Designing a minibinder against a Cytophagia DUF4352 protein

A phenylalanine midway along one strand of the target lay against both a strand and a helix of the starting minibinder. The target was a DUF4352 domain-containing protein from Cytophagia. All structures and outcomes described here are model predictions, untested by experiment.

Target sequence: MLRKFSFFAFTTALLWSCGDQKIDTTKAREEMESREIKVVSDAQIIEQAMKLGGEVAEKFQVSETEEGFEVAFGTDSTYQSSFYLFDEANELSGKELQLFQAYNYNRKNGIASEPNVQKLEEGKTLLYTKPMSFKDSTIGMWSIKFSRKQIVLSID

Starting binder: QSLVLFLDPIEISKNDGNLTFTIRFRFRSKKKTKKALRAFKKLFQKSYNHLNKAAAKAKKKGLSPKQVKKKIKLFFFFFFRRRRRRRRR

That phenylalanine was F73. The binder's third strand ran beside it and reached the acidic E67 and E70, while the binder's first helix lay across target F69, V71, F73 and F83. Each design was compared with the template, the best design up to that point.

R26E+R38Y+F44N gave a poorer predicted binder, with no reliable placement on the target. Binder R26 and R38 had rested against target E70 and E88, and F44 against F73 and F83. Both the lost positive charge near acids and the lost ring among aromatics could have hurt.

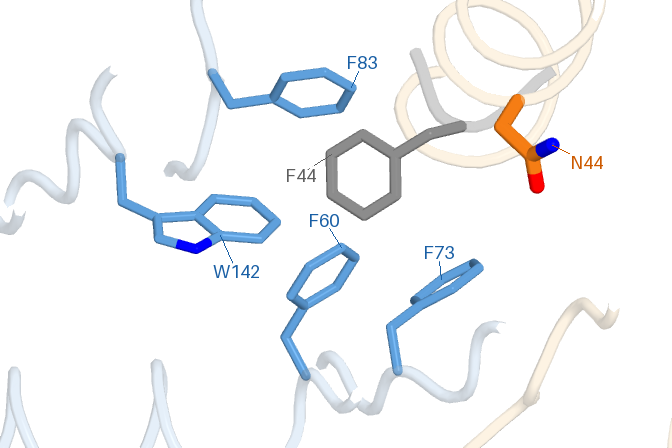
F44N overlaid on the template's pose near target F60, F73, F83 and W142, with the old side chain gray, the new one orange and target residues blue. Dashes in these pictures mark polar contacts in a single prediction; some don't hold up in repeat predictions, and the text doesn't count them.

F21L+R26K+L37E improved predicted binding and became the template. The pose shifted. Binder F21 had only grazed target T75, whereas L21 lay against it and made a backbone hydrogen bond, as L19 now did with target S77. K26 stayed beside target E70. Position 37 left target I139 for F69 and F134, its new carboxylate forming a salt bridge with K135. Better strand pairing and charge matching both probably helped.

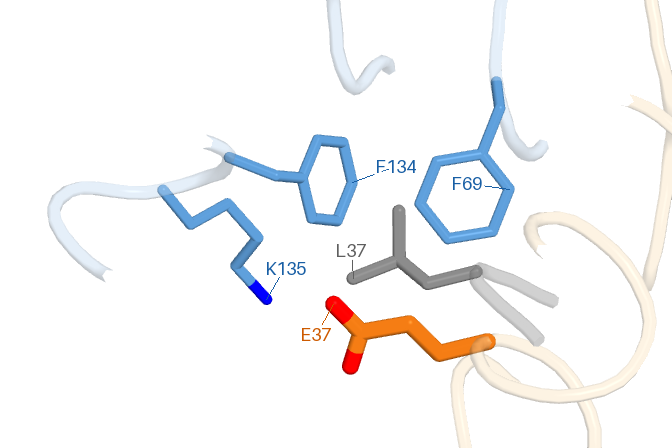
L37E near target F69, F134 and K135, with the old binder overlaid on the new pose.

K32S+Q45H was strongly disfavored by the calculation, and no dependable complex emerged. Binder K32 had formed a salt bridge with target E64 and a hydrogen bond to the T65 backbone. Q45 had hydrogen-bonded to target N90 and the F83 backbone. Serine lacks lysine's reach and charge, and histidine may not reproduce the amide's geometry.

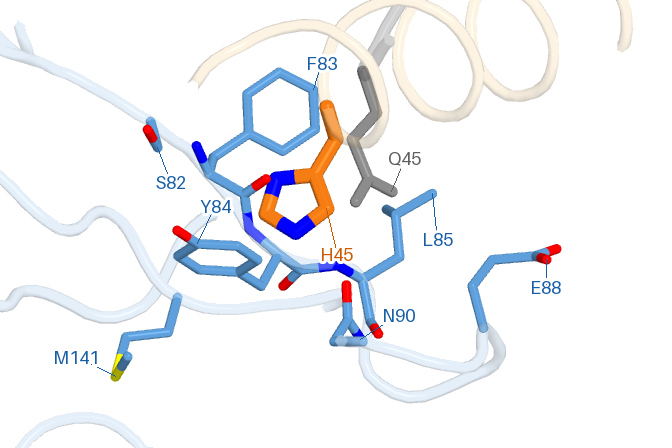
Q45H overlaid on the template's pose near target F83, L85 and N90.

With R24A+K26R+Q45L, predicted binding fell sharply and the pose became uncertain. Alanine shortened the side chain lying over target A72, and leucine could not make Q45's hydrogen bonds. K26R restored the starting residue beside target E70 and kept the charge, so it seemed the least likely cause.

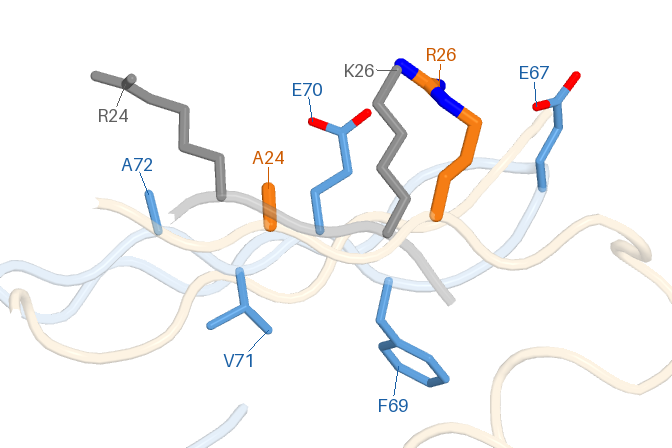
K26R and R24A overlaid on the template's pose near target E70 and A72.

I23Y+F25K was a much poorer predicted binder, again without a trustworthy pose. Binder I23 and F25 had paired backbones with target F73 and V71 and covered their side chains. A bulky phenol and a charged amine probably fitted this nonpolar seam badly.

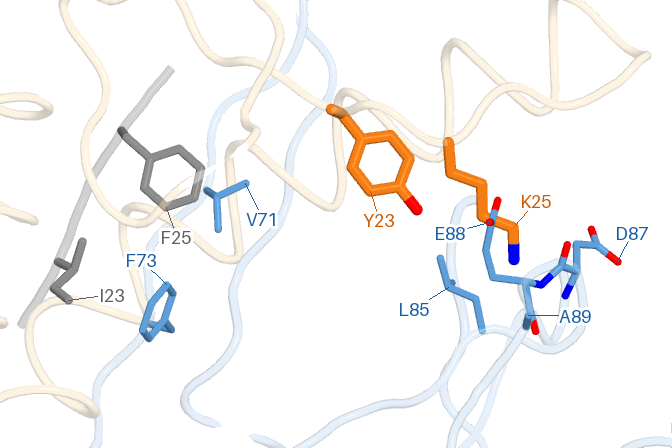
F25K and I23Y overlaid on the template's pose, with target V71 and F73 among the residues drawn.

K31N+A56R was strongly favored and became the template. Binder position 31 made no persistent target contact before or after. A56 had made none either, but the long arginine reached target S77 and Q80. Binder N52 also gained a hydrogen bond to the target D76 backbone, and K32 settled against G68 and F69. The arginine is the more obvious explanation, although it was not tested alone.

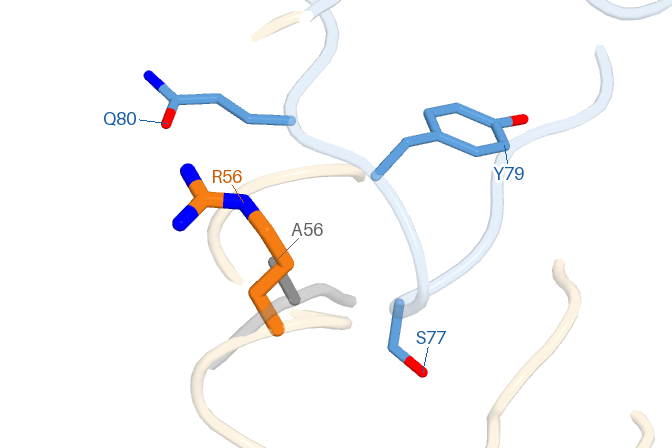
A56R near target S77, Y79 and Q80.

F27I+K42S left predicted binding about unchanged, so the template stayed. Binder I27 kept the backbone bond to target F69 but lost the ring's side-chain contact. S42 only brushed target E88, where the lysine had rested, and binder R38 lost its salt bridge to that acid. These contacts appeared dispensable.

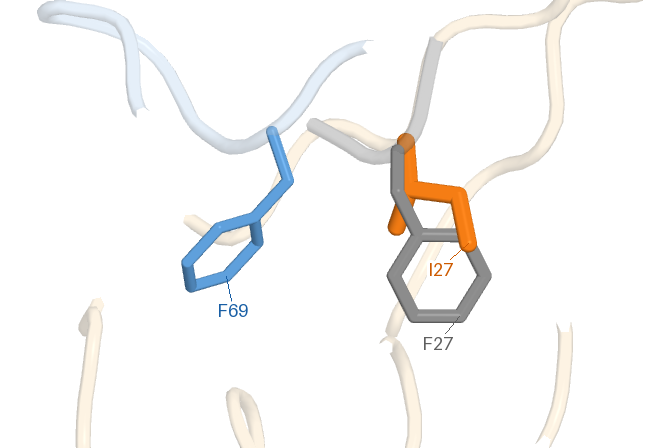
F27I beside target F69.

N18D+N49R greatly reduced predicted binding, leaving no credible arrangement of the chains. Binder N18 had touched target T78, while N49 had lain against S82 and hydrogen-bonded to the F83 backbone. Aspartate may have been repelled by the nearby target D76, and arginine may have been too long for the asparagine's place.

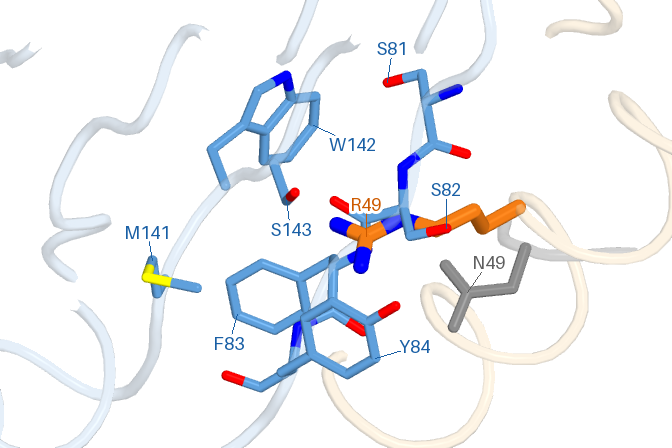
N49R overlaid on the template's pose near target S82, F83 and Y84.

R24E+R38K made a far poorer predicted binder that could not be placed with confidence. Binder R24 and R38 had formed salt bridges with target E70 and E88. Lysine preserved the charge at 38, where the bridge had already looked expendable, so repulsion between binder E24 and target E70 was the likelier problem.

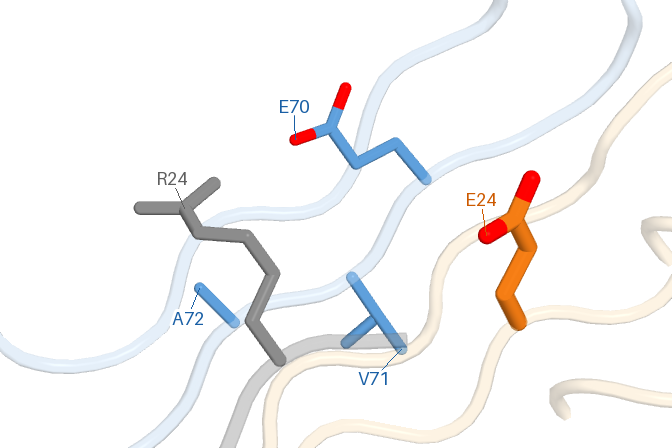
R24E overlaid on the template's pose near target E70, V71 and A72.

K42M+F44G+Q45V was disfavored. Binder M42 lost contact with target E88, and glycine vacated F44's place against target F60, F83 and M132. V45 still touched target F83 and L85 and reached M132, but lacked glutamine's hydrogen bonds. Binder K32 also came away from target E64. The added nonpolar contact apparently did not offset these losses.

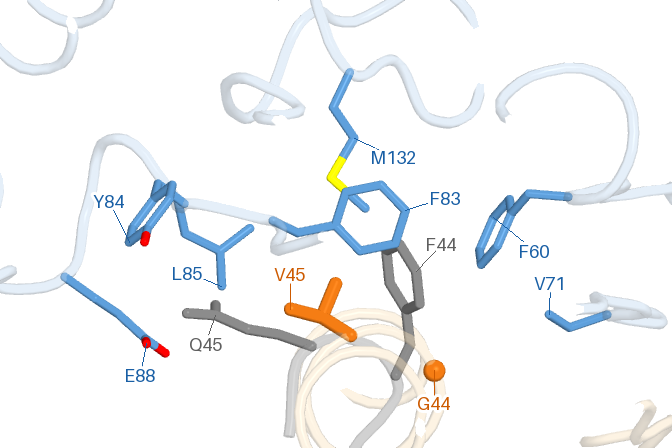
Q45V and F44G near target F60, F83, L85 and M132.

Predicted binding was also reduced by K26T+F27I+F44Y. Binder T26 touched target E70 and A72 but offered the acid no positive charge. The backbone partner of position 27 switched from target F69 to V71. Y44 kept target F83 and M132 but exchanged F60 for V71 and F73, and its hydroxyl may have been unwelcome in so nonpolar a patch.

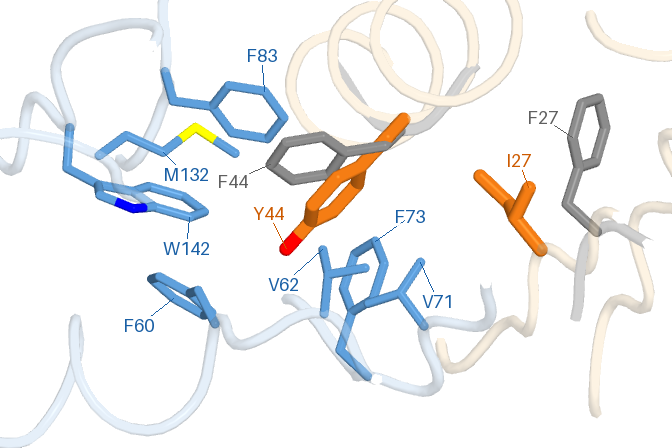
F44Y and F27I, with target F60, V71, F73, F83 and M132 among the residues drawn.

S29A+A55L produced a better predicted binder and was carried forward as the template. Binder position 29 kept its backbone bond to target E67, which needs no serine hydroxyl. A55 had reached only target S77, whereas leucine spread across T75, D76 and S77. Fuller coverage of that loop plausibly explained the gain.

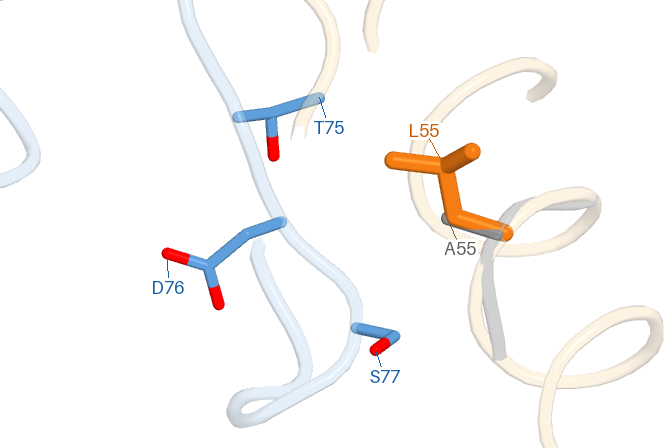
A55L against target T75, D76 and S77.

I23W+Y48P was heavily disfavored. Binder W23 kept the backbone bond to target F73 but lost isoleucine's side-chain contact. Y48 had nestled among target F60, F73, T75, S81, S82, F83 and W142, hydrogen-bonding to S81. Proline retained only F73 and W142, and probably strained the helix as well.

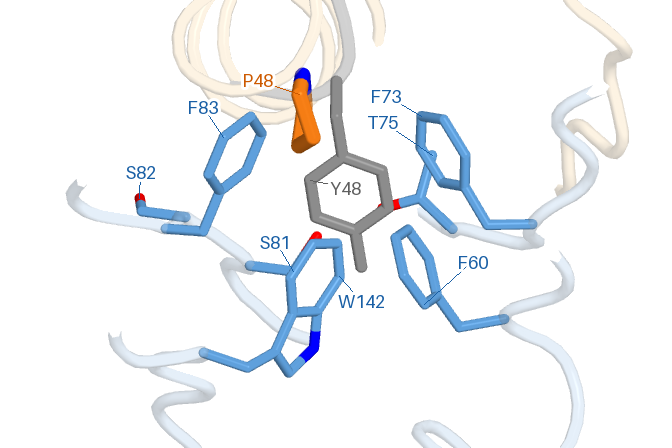
Y48P near target F60, F73, S81, F83 and W142.

R24E+F27Y+Y48Q sharply reduced predicted binding and yielded no convincing pose. Binder position 24 again set an acid against target E70, tyrosine added a hydroxyl near target F69, and glutamine removed the ring from the aromatic pocket. The individual costs could not be separated.

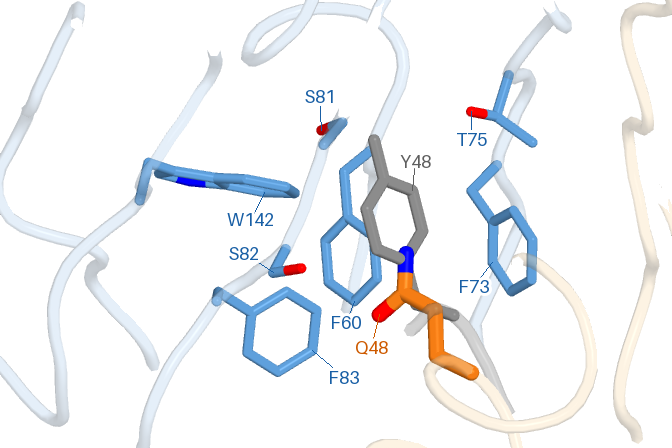
Y48Q overlaid on the template's pose near target F60, F73, S81, F83 and W142.

N18K+F25W+Y48F was a poorer predicted binder. Binder K18 added contact with target D76 to that with T78, and W25 preserved the contacts with target V71. F48 still occupied the pocket but lost target T75 and the hydrogen bond to S81. Binder Q45 and N52 also lost bonds to target N90 and D76, respectively. The tyrosine hydroxyl may therefore matter alongside the ring.

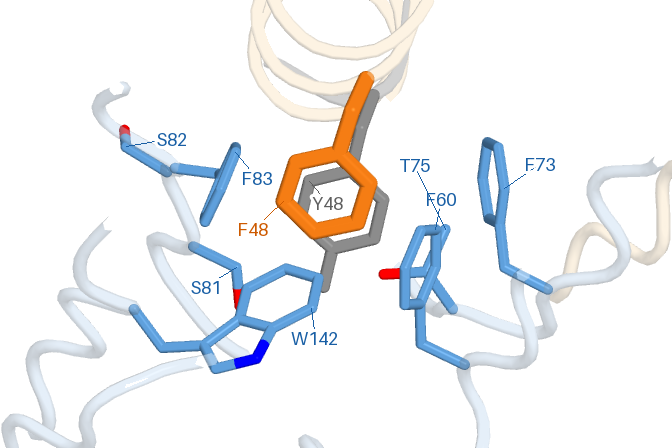
Y48F near target F60, F73, T75, S81, F83 and W142.

F25V+K41L made little difference to predicted binding and was not kept. Binder V25 held both backbone and side-chain contact with target V71. L41 met target L85, F134 and I139 just as lysine had, suggesting that the lysine contributed mainly its hydrocarbon stem.

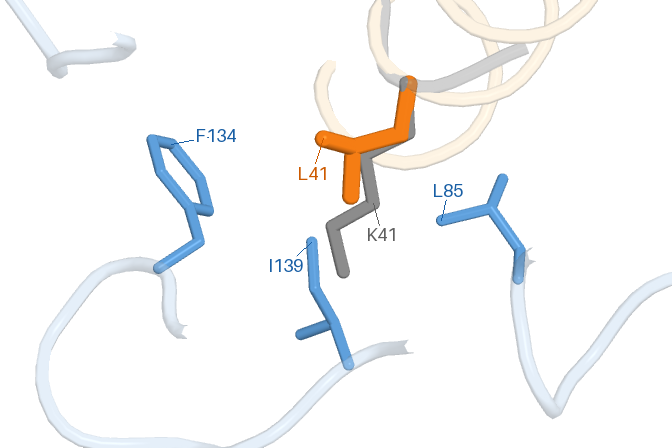
K41L against target L85, F134 and I139.

With L19G+K32H, predicted binding was much reduced. Binder G19 lost leucine's backbone bonds to target S77, perhaps because glycine loosened the strand. H32 still lay against target E64, G68 and F69, but without the salt bridge or the bond to the T65 backbone. Binder R24 also lost its bridge to target E70.

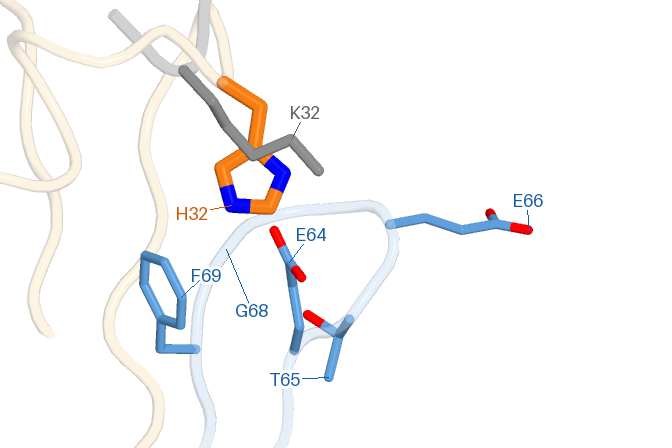
K32H near target E64, T65, G68 and F69.

The best design overall carried F21L+R26K+S29A+K31N+L37E+A55L+A56R. It was a far better predicted binder than the start, with a confidently modelled interface.

Final binder: QSLVLFLDPIEISKNDGNLTLTIRFKFRAKNKTKKAERAFKKLFQKSYNHLNKALRKAKKKGLSPKQVKKKIKLFFFFFFRRRRRRRRR

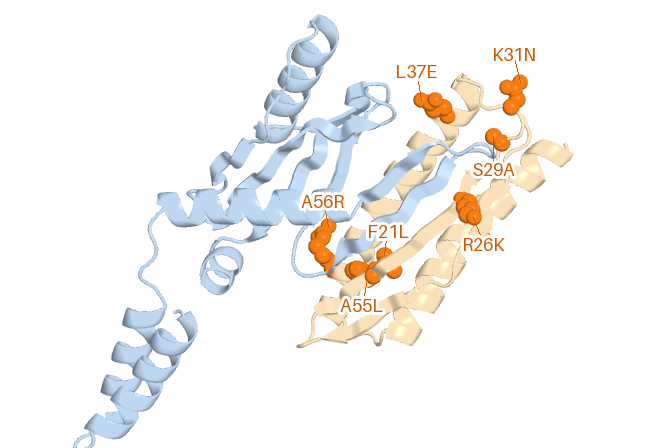
The final complex, with the target pale blue, the binder pale orange and side chains that differ from the start shown as orange spheres.

The predictions favor a binder that pairs a strand with target residues 67 to 77 and lays a helix over the neighboring aromatic patch, though side-chain preferences are inferred from combined changes. Along the strand, they favor leucine at binder positions 19 and 21, isoleucine at 23 and a nonpolar residue at 25, where valine sufficed. Positive residues at 24, 26 and 32 suit target E70 and E64, while glutamate at 37 suits target K135.

On the helix, the calculation favors phenylalanine at 44, tyrosine at 48, and hydrogen-bonding amides at 45, 49 and 52. Longer side chains at 55 and 56, here leucine and arginine, cover the target loop around S77. Positions 27, 41 and 42 look more forgiving. The predictions argue against acids facing target E70, large aromatics at 23, charge at 25, glycine in the pairing strand, proline in the helix, and loss of the rings at 44 and 48.